The target is a bacterial anti-sigma factor antagonist, and the binder is a nanobody. The site is a largely helical surface with adjoining loops, where leucines lie among small residues and charged side chains. Nothing here is measured in a laboratory: structures and outcomes alike are computed predictions.

Target sequence: MEGNILVIQVEEQRVDMVIARRFREMLAEQIKEHPRQIILDLTRASYFDSSALGALVAFLKDIRAYGGHLVLCNLSRSLLALLKLSKLDLLFDIKGSIEEAKSYMKSSVTG

Starting nanobody: QWQLVESGGGLVQAGGSLRLSCTASGFPHKLTAMGWYRQTAGNEREWVALISSEGETLYADSVKGRFTISRDNAKNTVYLQMNSLKPEDTAVYYCTAFQFDRETGEFNFYWGQGTPVTVSS

Predicted starting complex, target first:
């Protein structure tokens, strides 16, 4: 049942301070219609710096403001380590794959 | 107003050592982590080393085993001990800090002005 879940695939291999503003704008554009369930697929993103983390936090806040849910998946080991060091792993729902993220979102849907 | 004050950069011969320091002051809330990025000429800024307020460390592969980050919480100061320096370590090194408040959801990044390091062959 994918009709209510938006999957955003990050195509950039490197998200750093040079592109962080454009990255944040692209993410904001994807949720203009206020989708209730979003999966951010980070399979291709092998490098994030700390400036790019701000874009992720802004994205989560925008989604929560309209009652949406965000799950991150397919994080590299380095990105996961950066999130844990910054304690942002406690803020995000993180799953190993798109399939796990979809299952998690189905079990979290209120009835 | 917040400040990140960097020191310790300069010119050193290959194989030598330098120690960078960065002192944080004037921040309205406790910082979650501090560390360094660097930028070589003509290249993108890259992450080097980070340390959390609780002492957890993270290093880029290119510096692992040669650089050591440490923290003096009483002074709000982080240090980067750079040993076995190579010409490719030549860069402007930027102190960075970030702050996350789980209760308010605020997440902020801060950058120093950078300190040049030149490693001559």
């Amino acid at each position: 049942m994918e009709g209510n879940i938006l999957v955003i695939q990050v195509e950039e291999q490197r998200v750093d301070m040079v592109i962080a503003r454009r990255f944040r704008e692209m993410l904001a554009e994807q949720i203009k219609e206020h989708p209730r369930q979003i999966i951010l697929d980070l399979t291709r993103a092998s490098y994030f710096d700390s400036s790019a983390l701000g874009a992720l936090v802004a994205f989560l806040k925008d989604i929560r403001a309209y009652g949406g849910h965000l799950v991150l998946c397919n994080l590299s080991r380095s990105l996961l380590a950066l999130l844990k060091l910054s304690k942002l792993d406690l803020l995000f729902d993180i799953k190993g794959s798109i399939e796990e993220a979809k299952s998690y979102m189905k079990s979290s849907v209120t009835g | 107003q917040w400040q990140l004050v960097e020191s310790g950069g300069g010119l050193v011969q290959a194989g030598g050592s330098l120690r960078l320091s960065c002192t944080a002051s004037g921040f309205p809330h406790k910082l979650t982590a501090m560390g360094w990025y660097r930028q070589t000429a003509g290249n993108e800024r890259e992450w080097v080393a980070l340390i959390s307020s609780e002492g957890e460390t993270l290093y880029a592969d290119s510096v692992k085993g040669r650089f050591t980050i440490s923290r003096d919480n009483a002074k709000n100061t982080v240090y980067l001990q750079m040993n076995s320096l190579k010409p490719e370590d030549t860069a402007v090194y930027y102190c960075t800090a970030f702050q996350f408040d789980r209760e308010t959801g605020e997440f902020n990044f801060y950058w120093g002005q950078g300190t040049p390091v030149t490693v001559s062959s």

Residues are numbered sequentially along each chain, without an antibody numbering scheme. In the starting model, the nanobody's framework meets the target around R14, M17, Y47 and D49, its CDR2 lies against target A81, L82 and L85, and its CDR3 covers the surface from target S50 and G54 across to L88 and L91. Each round makes one edit to the running best, which at first is the starting nanobody.

Introduced in the first round, F107W is a predicted setback for binding. Binder F107, in CDR3, rests on target L53, G54, V57 and L88, a nonpolar patch where the glycine leaves room for a ring to approach the helix. Tryptophan is also aromatic, but it is larger and carries a polar NH. The variant has no reliable pose, so a poor fit of the bigger ring is only an inference.

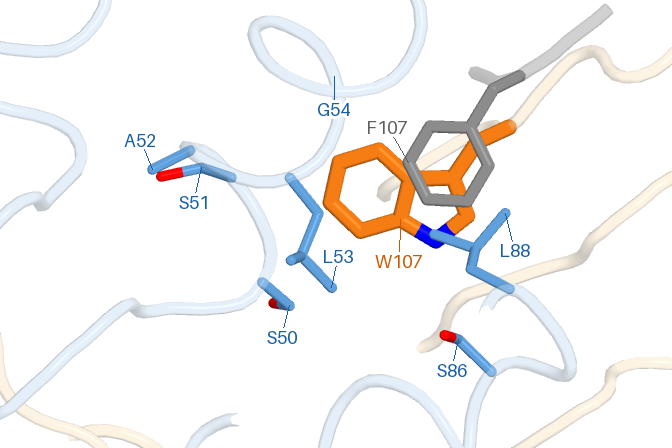
F107W is shown near target L53, G54 and L88, with the old side chain in gray, the new one in orange and the target's residues in blue. Dashes in these pictures mark polar contacts in a single prediction; the description keeps to bonds found in a majority of the models.

Next to the running best, the F107I variant is predicted to bind the target worse. Isoleucine keeps the position hydrophobic but replaces a flat ring with a shorter chain that branches near the backbone. It may cover the patch around target G54 less well, although the modelled complex is too uncertain to show its contacts.

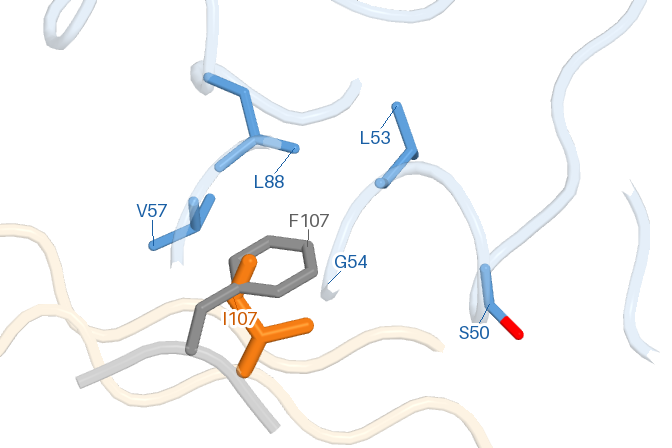
F107I is shown with target L53, G54, V57 and L88.

For F107L, the predicted outcome is a loss of affinity. Leucine branches at the same carbon as phenylalanine, yet this variant cannot be placed on the target with confidence either. Branching near the backbone is therefore unlikely to be the whole difficulty at this position.

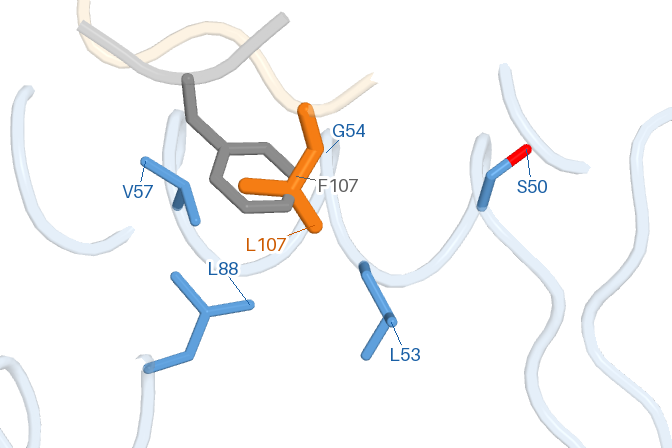
Target L53, G54, V57 and L88 appear around the edit F107L.

The next round evaluates F107M, which is computed to hurt binding. Methionine is flexible and adapts to many nonpolar surfaces, but it yields no dependable pose here. Since a larger aromatic residue and the aliphatic ones all fall short, the patch appears to favor the particular size and flatness of phenylalanine, and binder F107 stays.

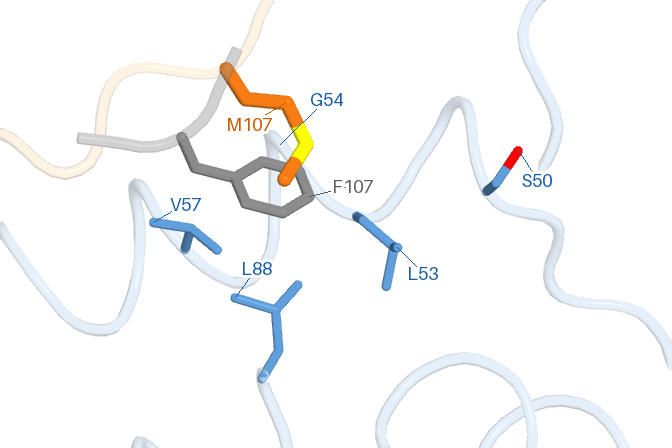
F107M is drawn beside target L53, G54, V57 and L88.

Placed in this binder, F109L is expected to set binding back. Binder F109, also in CDR3, lies against target S50 and S51, whose short side chains let a broad ring come close. Leucine offers less surface and no flat face, which may account for the loss, though its own placement is unresolved.

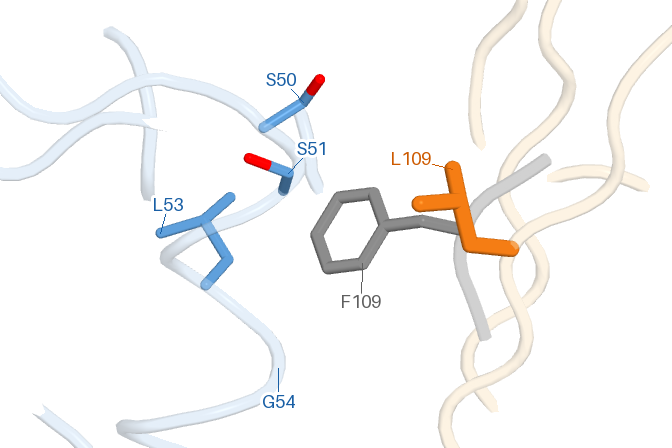
F109L is shown with target S50, S51, L53 and G54.

Compared with the running best, the E106Y variant binds worse in the prediction. Binder E106 only grazes target K61, but it does hold a negative charge near that lysine. Tyrosine removes the charge and adds bulk to CDR3. Either could matter, and without a trustworthy pose the two cannot be separated.

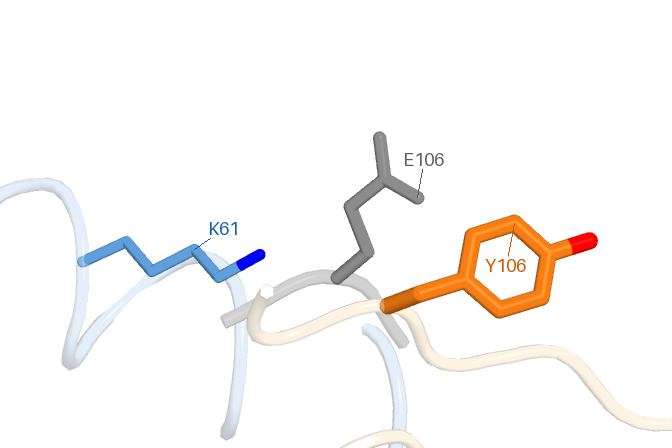
E106Y is shown beside target K61.

With F109K, the computed result is lower affinity. The ring that covers target S50 and S51 gives way to a flexible chain with a positive charge, and no convincing complex emerges. Burying a charge without a close partner is generally costly, which may add to the loss of the ring.

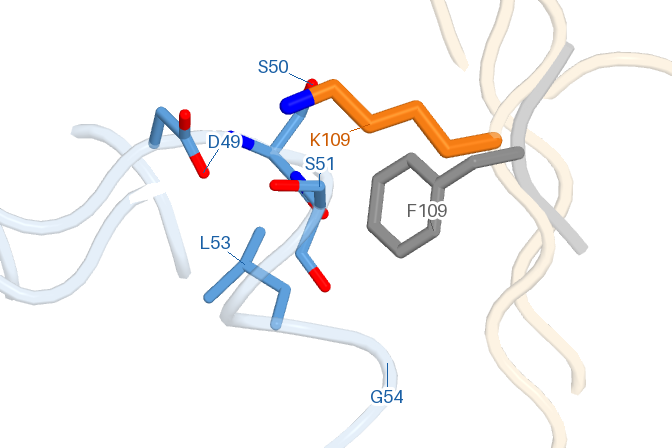
F109K, laid onto the earlier design's pose, is shown with target D49, S50 and S51.

Binding is next assessed for F100R, which is predicted to weaken it. Binder F100, in CDR3, contacts target L88 and L91. These leucines offer nothing to compensate arginine for the water it would shed, a plausible reason for the outcome, although the variant's contacts cannot be read with any assurance.

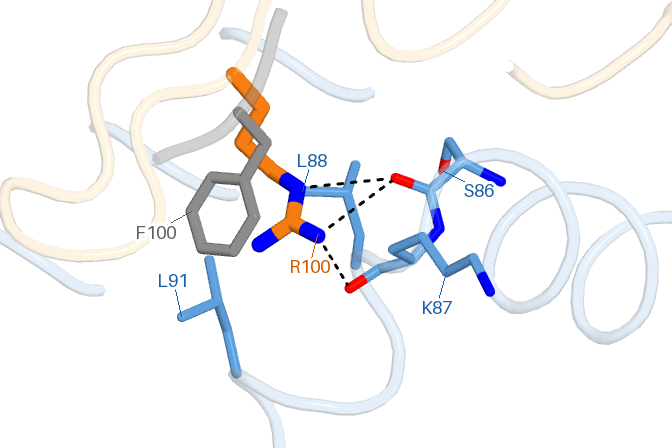
F100R is drawn with target S86, K87, L88 and L91.

Introduced into CDR2, S52T is a modelled step backward for binding. Binder S52 makes only glancing contact with target L85, and threonine adds just a methyl group, yet the variant has no secure pose. So light a starting contact does not explain the result.

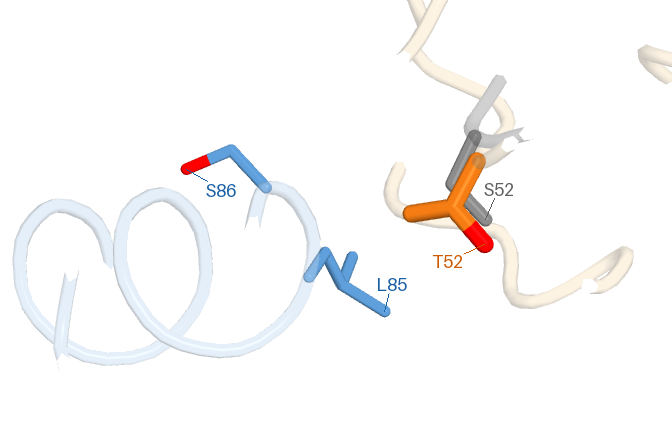
S52T is shown next to target L85 and S86.

Set beside the running best, the L58M variant is expected to bind less well. Binder L58, in CDR2, sits against target A81, L82 and L85 on a helix. The compact, branched leucine may fit there better than a longer, more mobile methionine, but the new arrangement is uncertain. The starting nanobody remains the running best.

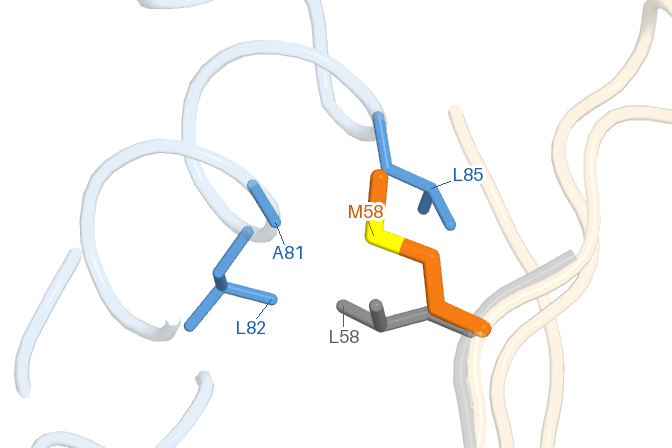
L58M, laid onto the earlier design's pose, is shown with target A81, L82 and L85.

For R102K, the prediction is essentially no change in affinity. Arginine and lysine at this CDR3 position both merely brush target L90, and both are positively charged. Binder F100 picks up a contact with target K87 without evident benefit, and the edit is not carried forward.

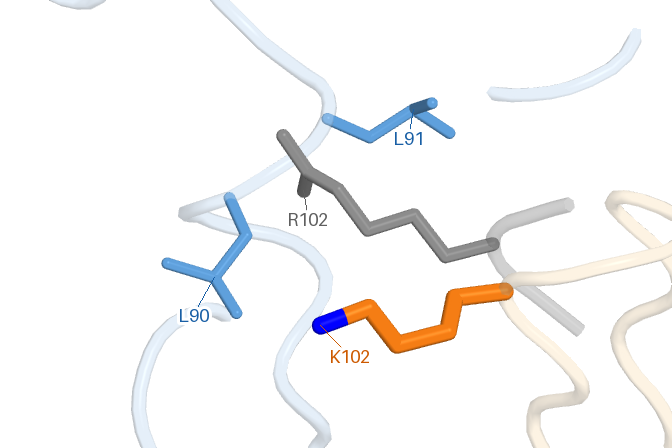
R102K is drawn near target L90 and L91.

The following round evaluates E106D, which is predicted to help binding. Aspartate keeps the negative charge on a chain one carbon shorter, and like glutamate it only skims target K61 in this model, so the contacts do not explain the gain. A shorter chain might hold the charge more steadily or suit the shape of the loop. The E106D variant becomes the running best.

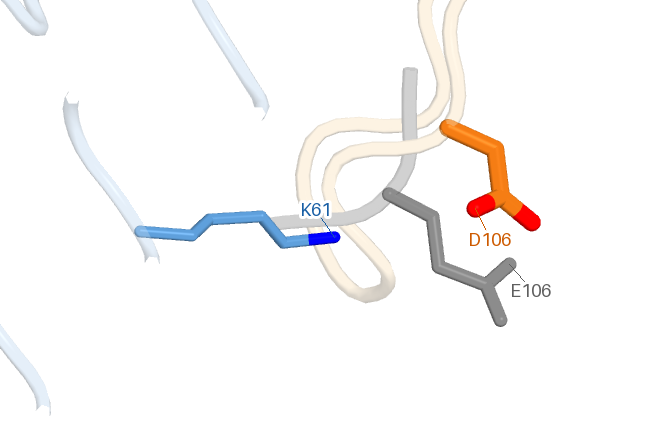
E106D is shown with target K61.

Added to this binder, G105L is a large predicted improvement for binding. Binder G105, having no side chain, scarcely reaches target V57 and K61. Leucine settles against target K61 and L91, and binder F107 regains contact with target V57. Much of a lysine side chain is hydrocarbon, so both of the leucine's partners offer nonpolar surface, and covering it probably extends the hydrophobic interface of CDR3. The running best now carries G105L and E106D.

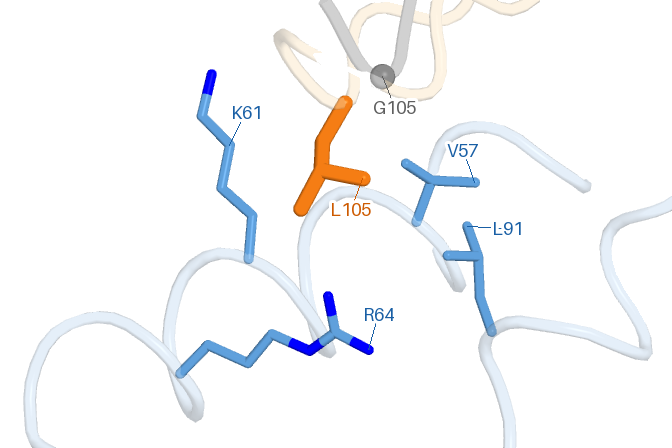
G105L is shown among target V57, K61, R64 and L91.

Next to that running best, the L50W variant is predicted to bind far worse. Binder L50, in CDR2, rests on target L85. Tryptophan keeps that contact and also presses against target S50, forming a hydrogen bond with it. These additions do not account for the loss, and the likeliest inference is that the bulky ring crowds this part of the interface. Added contacts need not mean a better fit.

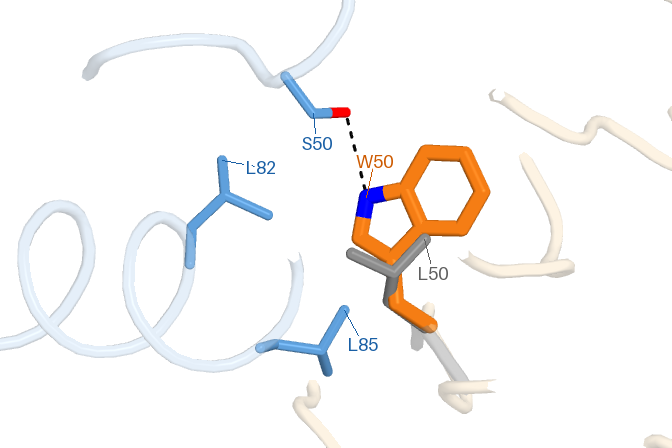
The binder edit L50W is shown with target S50, L82 and L85.

For F109W, the computed outcome is a large loss of affinity. Where phenylalanine spans target S50 and S51, tryptophan lies against S51 alone, and a backbone hydrogen bond between binder T104 and target K61 disappears. A change several residues away suggests that the larger ring disturbs the seating of CDR3.

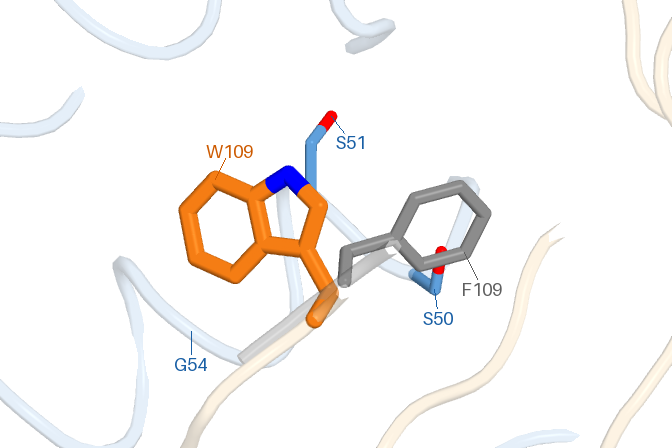
F109W is drawn with target S50, S51 and G54.

Binding is then evaluated for F100V, which is modelled as strengthening it. In the running best, binder F100 touches target V57, L88 and L91, whereas valine keeps only L88. Meanwhile binder R102 comes to rest on target L91, and binder L105 reaches target L60. A smaller side chain may let the neighboring residues settle closer while remaining nonpolar, as the arginine tried earlier is not. F100V joins G105L and E106D in the running best.

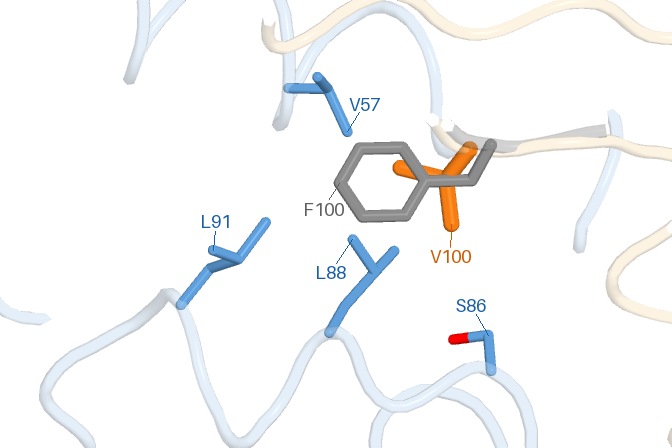
F100V is shown with target V57, S86, L88 and L91.

Introduced into this design, F109T is a predicted setback for binding. Threonine hardly reaches target S50 and S51, and framework residue Y37 of the binder loses its hydrogen bonds to target D49 and the S51 backbone, along with its packing against S51. New contacts of binder R45 with target M17 and binder F107 with target S50 evidently do not compensate. With smaller, charged and larger replacements all disfavored, phenylalanine seems to fill this space best and may also support binder Y37.

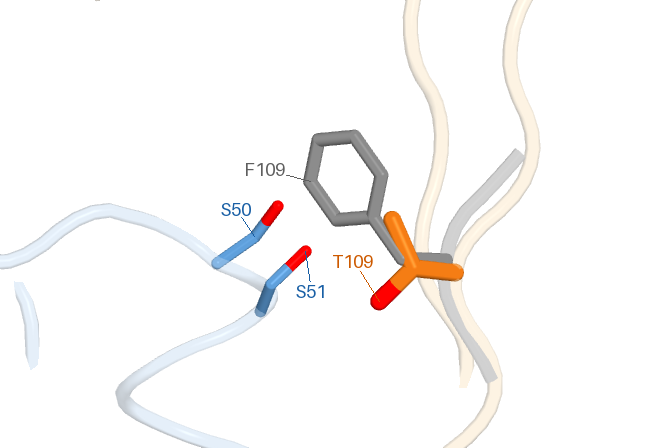
F109T is shown beside target S50 and S51.

Against the running best, the D106L variant is computed to bind worse. By this stage binder D106 forms a salt bridge with target K61, which leucine replaces with only faint contact to target V57 and K61. In the framework, binder R45 loses its backbone hydrogen bond to target R14, while binder E44 and R45 gain contacts with target V18 and M17, respectively. Together with the tyrosine result, this suggests that the position is best served by a negative charge.

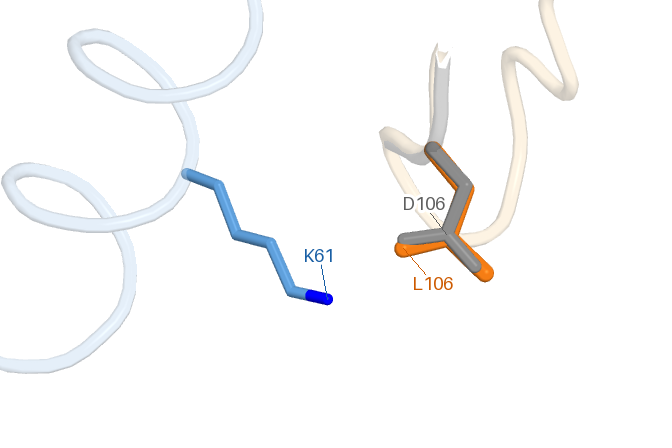
D106L is drawn next to target K61.

For L105Q, the predicted outcome is reduced affinity. Binder L105 lies against target L60 and K61. Glutamine stays against K61 and adds a hydrogen bond to its backbone, but gives up L60. Nonpolar coverage appears to be worth more here than a hydrogen bond that must compete with water, in keeping with the advantage of leucine over glycine. The leucine is retained.

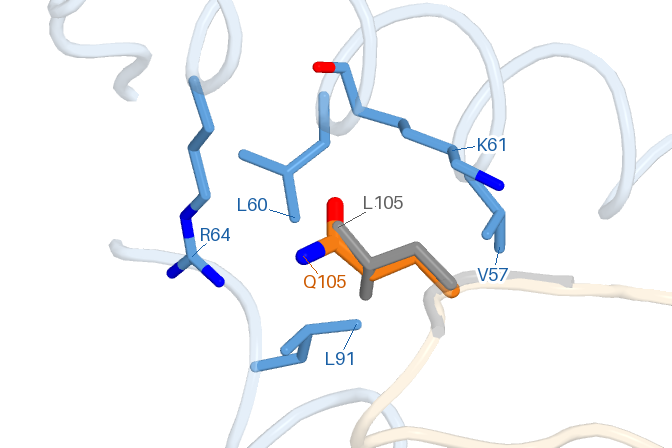
L105Q is shown with target V57, L60, K61, R64 and L91.

The best design overall carries F100V, G105L and E106D, all in CDR3. It is predicted to bind far better than the starting nanobody, and its interface is modelled with confidence.

Final nanobody: QWQLVESGGGLVQAGGSLRLSCTASGFPHKLTAMGWYRQTAGNEREWVALISSEGETLYADSVKGRFTISRDNAKNTVYLQMNSLKPEDTAVYYCTAFQVDRETLDFNFYWGQGTPVTVSS

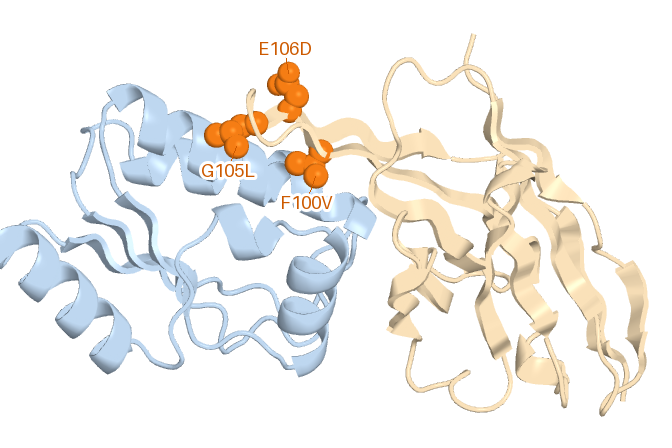
The whole final complex is shown with the target in pale blue, the binder in pale orange and the side chains from F100V, G105L and E106D as orange spheres.

The predictions favor a binder whose CDR3 lays closely fitted nonpolar side chains across this target's helices. Phenylalanine is preferred at binder position 107, over target L53, G54 and V57, and at position 109, over target S50 and S51. Around these rings, the favored choices are a small hydrophobic valine at binder 100 against target L88, a leucine at 105 against target L60 and K61, and a short acidic aspartate at 106 to pair with that same lysine.

Outside CDR3, the predictions favor keeping binder L50, S52 and L58 by the helix that bears target A81, L82 and L85. The final model also has binder Y37 hydrogen bonding to target D49, S50 and S51, and binder R45 and W47 making backbone hydrogen bonds to target R14 and Y47, though no round tests these framework positions. The choices predicted to weaken binding are tryptophan at binder 50, 107 or 109, a nonaromatic residue in place of either phenylalanine, a positive charge at 100 or 109, an uncharged residue at 106, and glycine or polar glutamine in place of the leucine at 105.